Interviewer: A lysine set among acidic residues marks this site on the small subunit of acetolactate synthase from Lactobacillales. The target sequence is: MRRMLTAKLKNSTGVLNRFTGVLSRRQVNIESISVGHTDEPEISRITIIIDVETLEESELIIKQLNRLIDVVRVRDITDIPHLEREVILVKLSAPPAKRAEILAIIQPFRASVVDVAPKSITIQMSGDSEKIEALLRVIRPYGIQNVARTGATGFSRDFS

The starting design, a minibinder that meets it with two helices, is: SERERLKALLKQYEAEDEELIDFLRRRLAKYGDSDPEKKEAYEEAIEIIEDELEDIREMYDALQ

Computed backbone of the complex, before any changes:
């Protein structure tokens, strides 16, 4: 089962290695990791998507992560209202004869061209996981040469 | 209110997914019989977006 975990990390040498070390020692399948600085200079935020067999396994991982000195709070936001976004770059085989067709198919996904080469184009998309997966499916027949993905970033919605 | 703002966003997302599904269904109808690889691609993409659309509708209904 897919679980989206979020945490704040204090910026210290080796914090990311210690964080991911908990997952590695448990042989947890990591789908993606997204991390970056926050508006607070000493704090980073991590979003990690893991694949686990049970909710009990996820809860144990969260408890272990929360024991780390430089980890402020780990939350599983999978089953609560949350936002999710990812950015992708995709290089496609796109000889000039195919470009009009490709441009027409990516436009409803709100994807855009960010580079043009003699036999390829590079497109960018920002979206949720469903939109990104659907885009990748519809462009696959043209020939995907390379994909770069940020991994999803997310945080819970607040309805208070 | 934030509840009303969220309802408005969900209606926007619903409309966007409906438009995208409609676009993909038109492409499936036009190319699906002549290109098996495109047929499979459009069918898979439609299923993914239909699942999201169902979730959006459920979230909207939970706010009423």
């Amino acid at each position: 089962m897919r679980r989206m975990l979020t945490a704040k990390l204090k910026n210290s040498t080796g914090v990311l290695n210690r964080f991911t070390g908990v997952l590695s020692r448990r042989q947890v399948n990591i789908e993606s990791i997204s991390v970056g600085h926050t508006d607070e200079p000493e704090i980073s935020r991590i979003t990690i998507i893991i694949d686990v067999e049970t909710l009990e396994e996820s809860e144990l991982i969260i408890k272990q992560l929360n024991r780390l000195i430089d980890v402020v709070r780990v939350r599983d936001i999978t089953d609560i209202p949350h936002l999710e976004r990812e950015v992708i770059l995709v290089k496609l085989s796109a000889p000039p004869a195919k470009r009009a067709e490709i441009l027409a198919i990516i436009q409803p996904f709100r994807a855009s061209v960010v580079d043009v080469a003699p036999k390829s184009i590079t497109i960018q998309m920002s979206g949720d996981s469903e939109k990104i997966e659907a885009l990748l499916r519809v462009i696959r027949p043209y020939g995907i040469q390379n994909v770069a993905r940020t991994g999803a970033t997310g945080f819970s919605r607040d309805f208070s | 209110s934030e509840r009303e703002r969220l309802k408005a966003l969900l209606k926007q997302y619903e409309a966007e997914d409906e438009e995208l599904i409609d676009f993909l269904r038109r492409r499936l109808a036009k190319y699906g019989d002549s290109d098996p690889e495109k047929k499979e691609a459009y069918e898979e993409a439609i299923e993914i977006i239909e699942d999201e659309l169902e979730d959006i509708r459920e979230m909207y209904d939970a706010l009423q």

What evidence do we have?

Designer: Every structure here is predicted, and each verdict on binding is computed from those structures, never measured. Each variant is compared with the reference, the best design up to that point.

Interviewer: What happens with I48V and E52A together, in the binder's second helix?

Designer: The variant ranks worse. Valine still touches the target's Glu130, Glu133 and Arg137 but falls short of Ala134. Alanine gives up Glu52's salt bridge to the target's Lys131, along with its like-charge encounter with Asp128 and Glu130. Either mutation could be responsible.

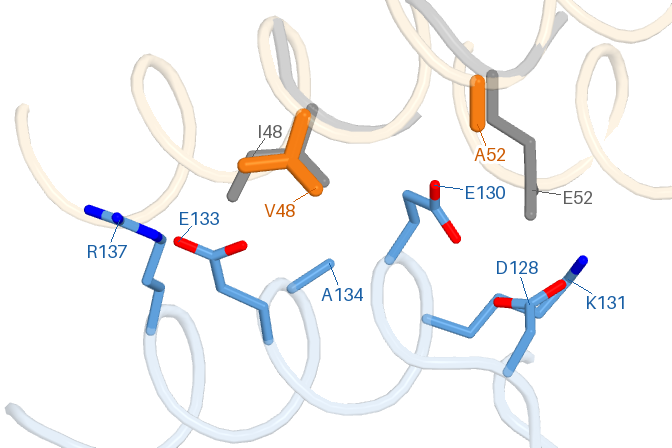
I48V and E52A near the target's Glu130, Lys131 and Ala134, with old side chains gray, new ones orange and target residues blue. These views use one predicted model apiece and draw its polar contacts as dashes; some don't hold up in repeat predictions, and the text doesn't count them.

Interviewer: And D17S, in the first helix?

Designer: Computed binding goes down. Asp17 forms a salt bridge with the target's Lys131, whereas serine offers only a hydrogen bond. Small contact changes occur elsewhere, but the lysine seems to prefer a charged partner here.

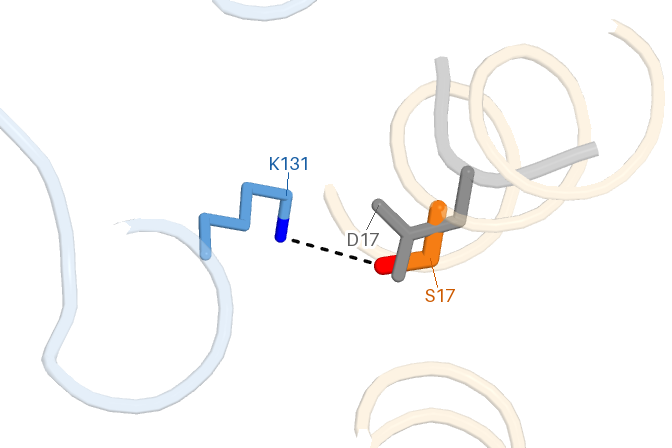
D17S beside the target's Lys131.

Interviewer: What about its neighbor, with E16D?

Designer: That is predicted to be severely damaging. Glu16 pairs with the target's Arg110, and with aspartate the binder cannot be placed reliably. The charge is unchanged, so shorter reach or aspartate's weaker helix preference may matter, though neither clearly explains so large a drop.

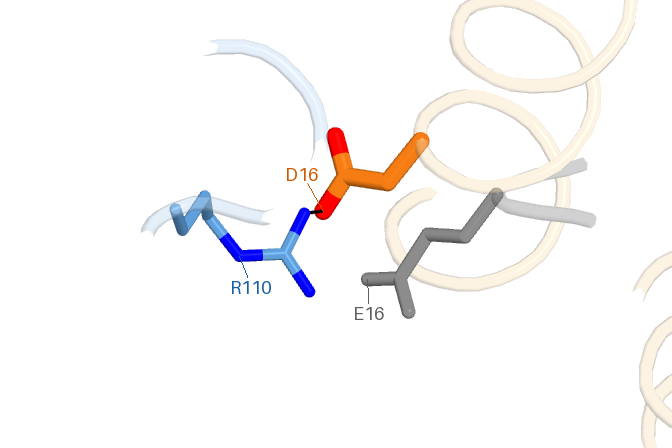
E16D with the target's Arg110.

Interviewer: How does L24H fare, further along that helix?

Designer: It ranks far worse. Leu24 only grazes the target's Phe109 and Val138, yet histidine leaves the binding arrangement uncertain. A polar ring may suit those hydrophobic surroundings poorly, or disturb the binder's own packing.

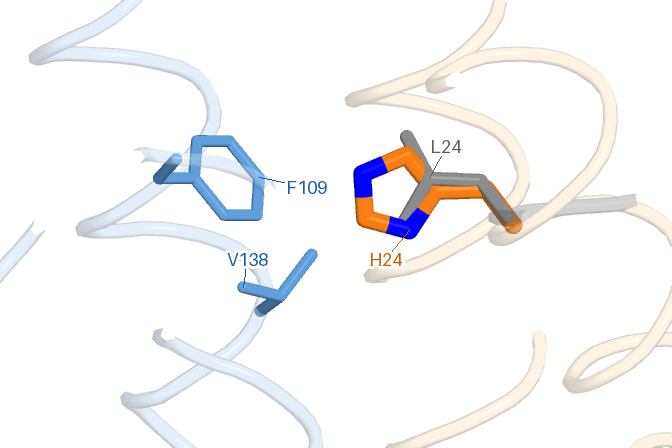
L24H laid onto the earlier design's pose, near the target's Phe109 and Val138.

Interviewer: What does E2R do at the binder's N-terminus?

Designer: It is predicted to be beneficial, and becomes the reference. Glu2 brushes the target's Asp158, while arginine lies against Ser160 and hydrogen-bonds to its backbone. A long hydrogen-bond donor plausibly suits the target's tail better than another acid.

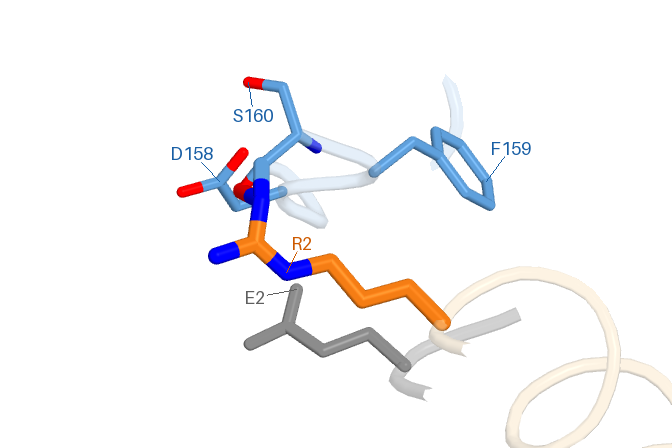
E2R near the target's Asp158, Phe159 and Ser160.

Interviewer: And R27D, in the first helix?

Designer: The mutation is predicted to destabilize the complex. Arg27 makes a salt bridge with the target's Glu101 and rests against Ile105. Aspartate keeps just a faint touch on Ile105. Those losses may contribute, as may placing a short acid in a helix.

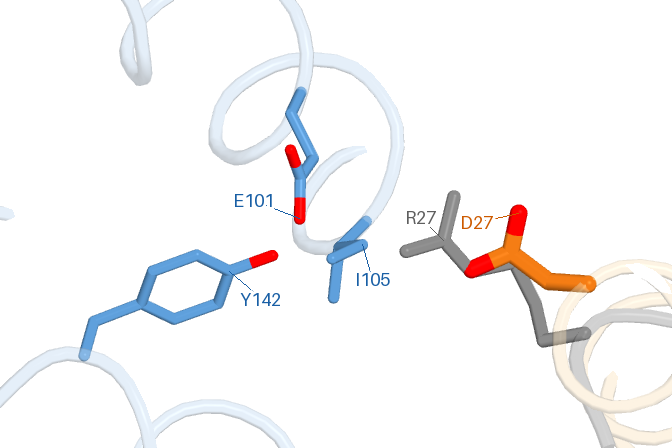
R27D with the target's Glu101 and Ile105.

Interviewer: Back in the second helix, what about E52Q alone?

Designer: Computed binding goes up, so Gln52 joins Arg2 in the reference. Glutamate pairs with the target's Lys131 but crowds the negative Asp128 and Glu130. Glutamine hydrogen-bonds to all three. An amide both donates and accepts, so it probably removes repulsion while still serving the lysine. The binder's Tyr13 also gains a hydrogen bond to the target's Arg157.

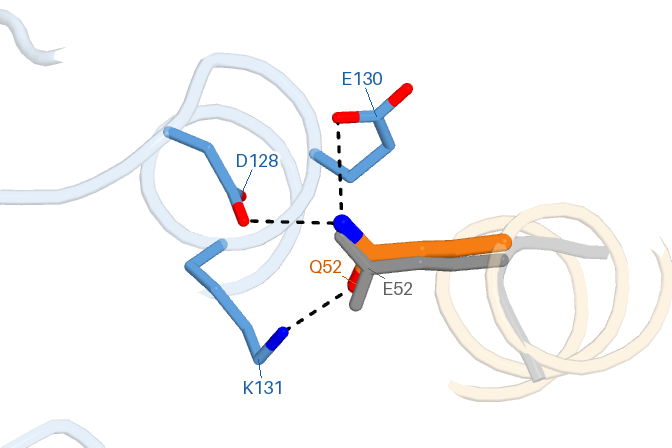
E52Q among the target's Asp128, Glu130 and Lys131.

Interviewer: How about L6R, early in the first helix?

Designer: It is predicted to be neutral and is not kept. Both side chains lie against the target's Phe159, and the binder's Leu9 now touches that ring too. Arginine's hydrocarbon stem can apparently stand in for leucine.

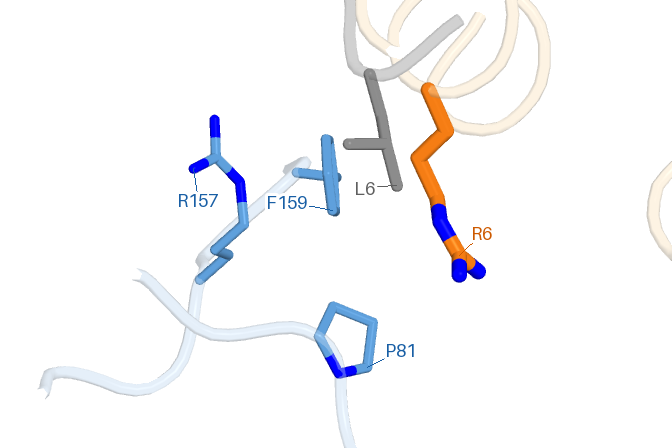
L6R near the target's Pro81, Arg157 and Phe159.

Interviewer: What comes of K38H with M59Q, both in the second helix?

Designer: The pair ranks better, and both carry forward. Histidine retains Lys38's contact with the target's Pro141 but drops its salt bridge to Glu101. Neither residue at position 59 touches the target consistently. Elsewhere, the binder's Leu9 and Leu24 settle against the target's Arg157 and Phe109, while its Ile48 leaves Ala134. The contacts give no clear explanation, and neither mutation can be credited alone.

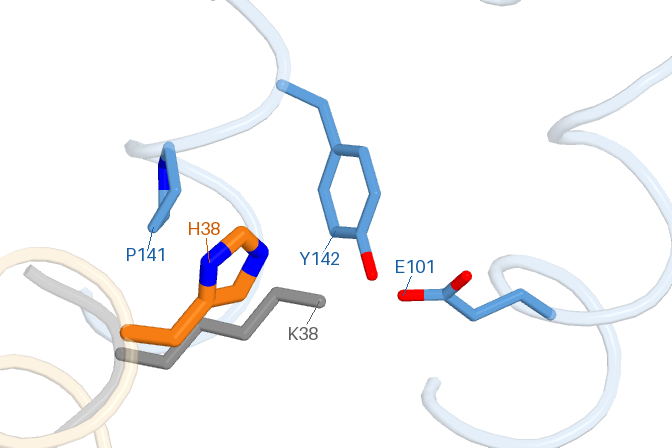
K38H near the target's Glu101, Pro141 and Tyr142.

Interviewer: What does Q52Y do?

Designer: It is predicted to be strongly deleterious. Tyrosine still leans on the target's Glu130, but the hydrogen bonds to Asp128, Glu130 and Lys131 all disappear. A bulky ring seems unable to present polar groups where this cluster needs them.

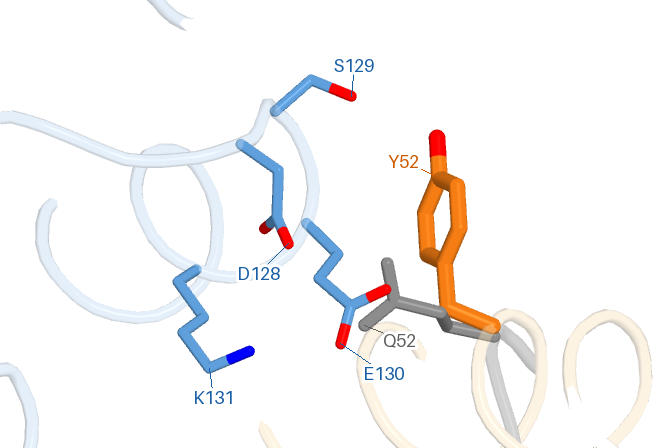
Q52Y with the target's Asp128, Glu130 and Lys131.

Interviewer: And L9W, in the first helix?

Designer: It is predicted to be tolerated, without gain, so leucine stays. Either residue rests against the target's Arg157, and the binder's Tyr13 shifts its hydrogen bond from that arginine to Asp128. There seems to be room for bulk, but no reward.

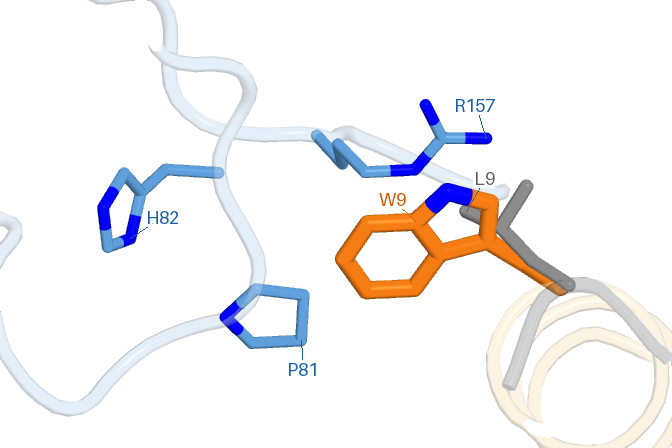
L9W near the target's Pro81, His82 and Arg157.

Interviewer: How does Q52H compare with the reference?

Designer: Computed binding goes down sharply. Histidine touches the target's Asp128 and Glu130 but hydrogen-bonds only to Asp128. Other contacts rearrange: the binder's Glu16 pairs with the target's Lys131, while its Leu20 loses that lysine. As with tyrosine, a rigid ring seems a poor substitute for the flexible amide.

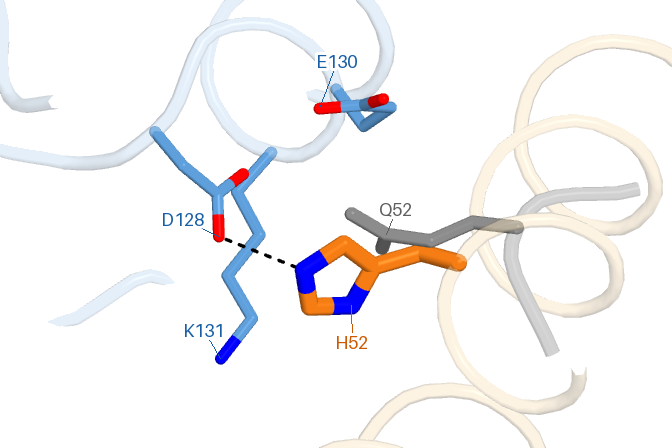
Q52H among the target's Asp128, Glu130 and Lys131.

Interviewer: What about L6R on the present reference?

Designer: It ranks about the same and is left out. Leu6 now sits against the target's Pro81, and arginine reaches both Pro81 and Phe159. The added contact brings no computed advantage.

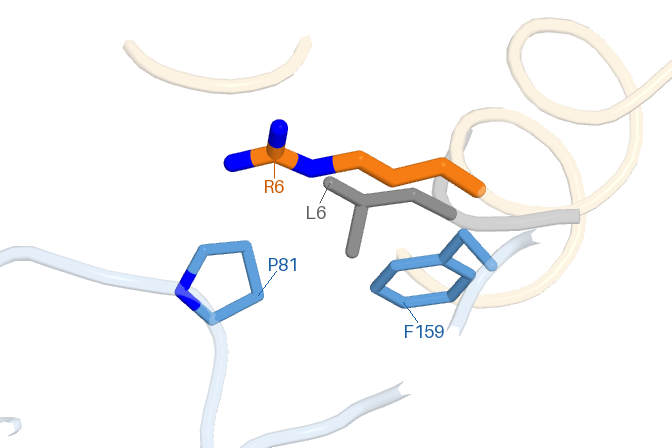
L6R with the target's Pro81 and Phe159.

Interviewer: And L20P, within the first helix?

Designer: That is predicted to destabilize the complex greatly. Leu20 nestles against the target's Pro108, Phe109 and Lys131, and with proline no dependable placement emerges. Proline lacks the backbone hydrogen a helix needs, so it probably distorts the helix as well as removing leucine's packing.

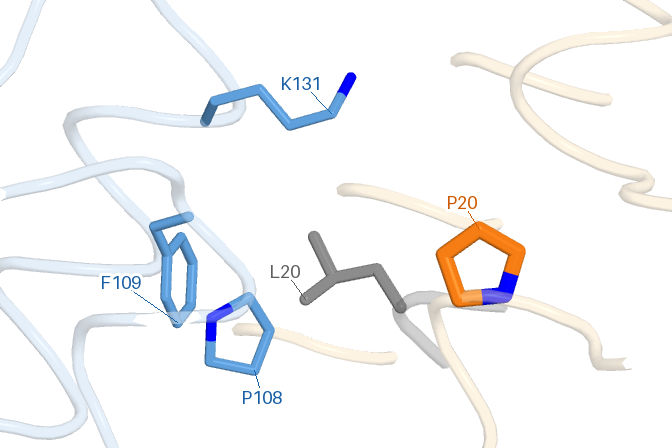
L20P laid onto the earlier design's pose, near the target's Pro108, Phe109 and Lys131.

Interviewer: How does R27E fare?

Designer: It is predicted to be neutral, and Arg27 remains. Glutamate loses both the salt bridge to the target's Glu101 and the contact with Ile105. Those losses alone therefore hardly explain the aspartate result. Glutamate's better helix preference could matter, but the reference has also changed in between.

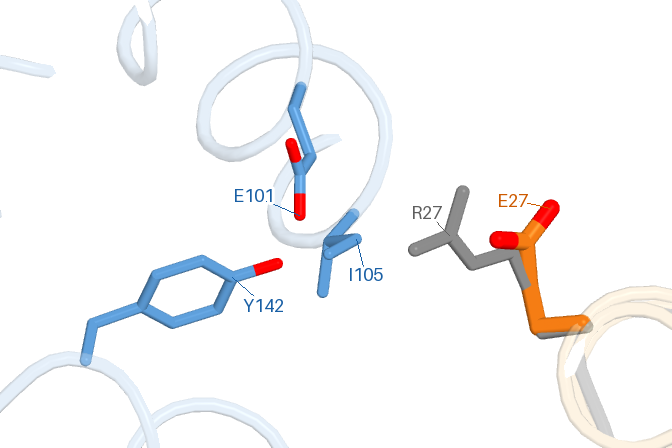
R27E near the target's Glu101 and Ile105.

Interviewer: What about L20I?

Designer: The variant ranks worse. Isoleucine touches the same target residues, Pro108, Phe109 and Lys131, but branches closer to the backbone, which may shift the fit. The binder's Leu24 trades the target's Phe109 for Val138, and its Tyr42 loses Val138. A new salt bridge from the binder's Glu19 to the target's Arg110 does not compensate.

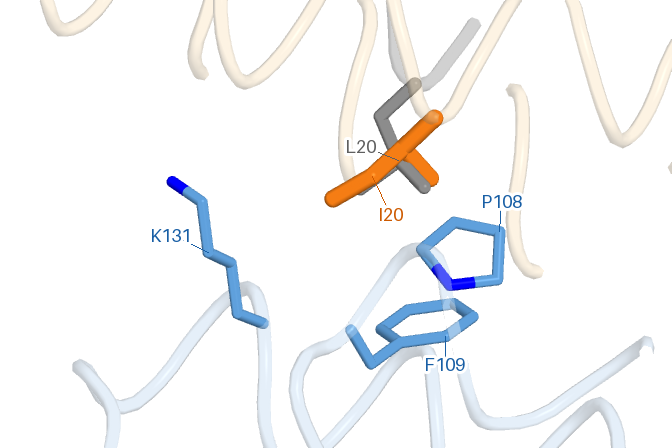
L20I with the target's Pro108, Phe109 and Lys131.

Interviewer: Which design is best overall?

Designer: The one carrying E2R, K38H, E52Q and M59Q. It ranks far better than the start, with a confidently predicted interface. Its sequence is: SRRERLKALLKQYEAEDEELIDFLRRRLAKYGDSDPEHKEAYEEAIEIIEDQLEDIREQYDALQ

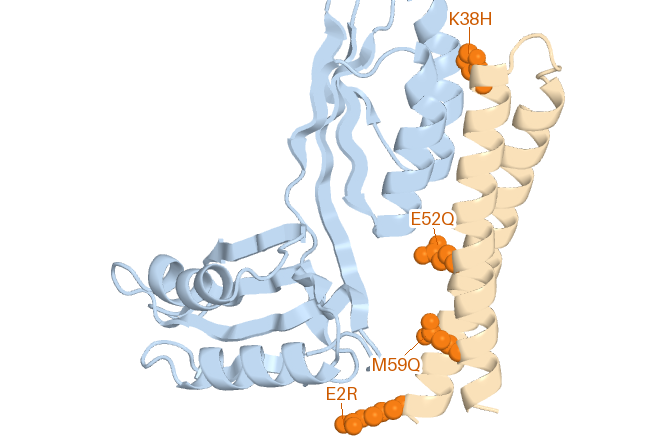
The final complex, with the target pale blue, the binder pale orange and side chains that differ from the start as orange spheres.

Interviewer: So what does this target want from a binder?

Designer: The predictions favor hydrophobic packing bordered by well-matched polar groups. The binder's Leu20, Phe23 and Leu24 cover the target's Ile105, Pro108 and Phe109. Its second helix sets Tyr42 against the target's Val138, and Ala45, Ile48 and Ile49 along the stretch from Glu130 to Arg137, though most of these are not varied individually.

Around the target's Lys131, the predictions favor aspartate at binder position 17 and glutamine at 52, whose neutral amide also suits the neighboring acids. They prefer glutamate at 16 and arginine at 2, although neither has a steady contact in the final model. His38 and Gln59 are supported only as a pair, and positions 6 and 9 look permissive.

They disfavor rings at 52, histidine at 24, proline or isoleucine at 20, serine at 17, and aspartate at 16 or 27. Side-chain shape appears to matter as much as charge.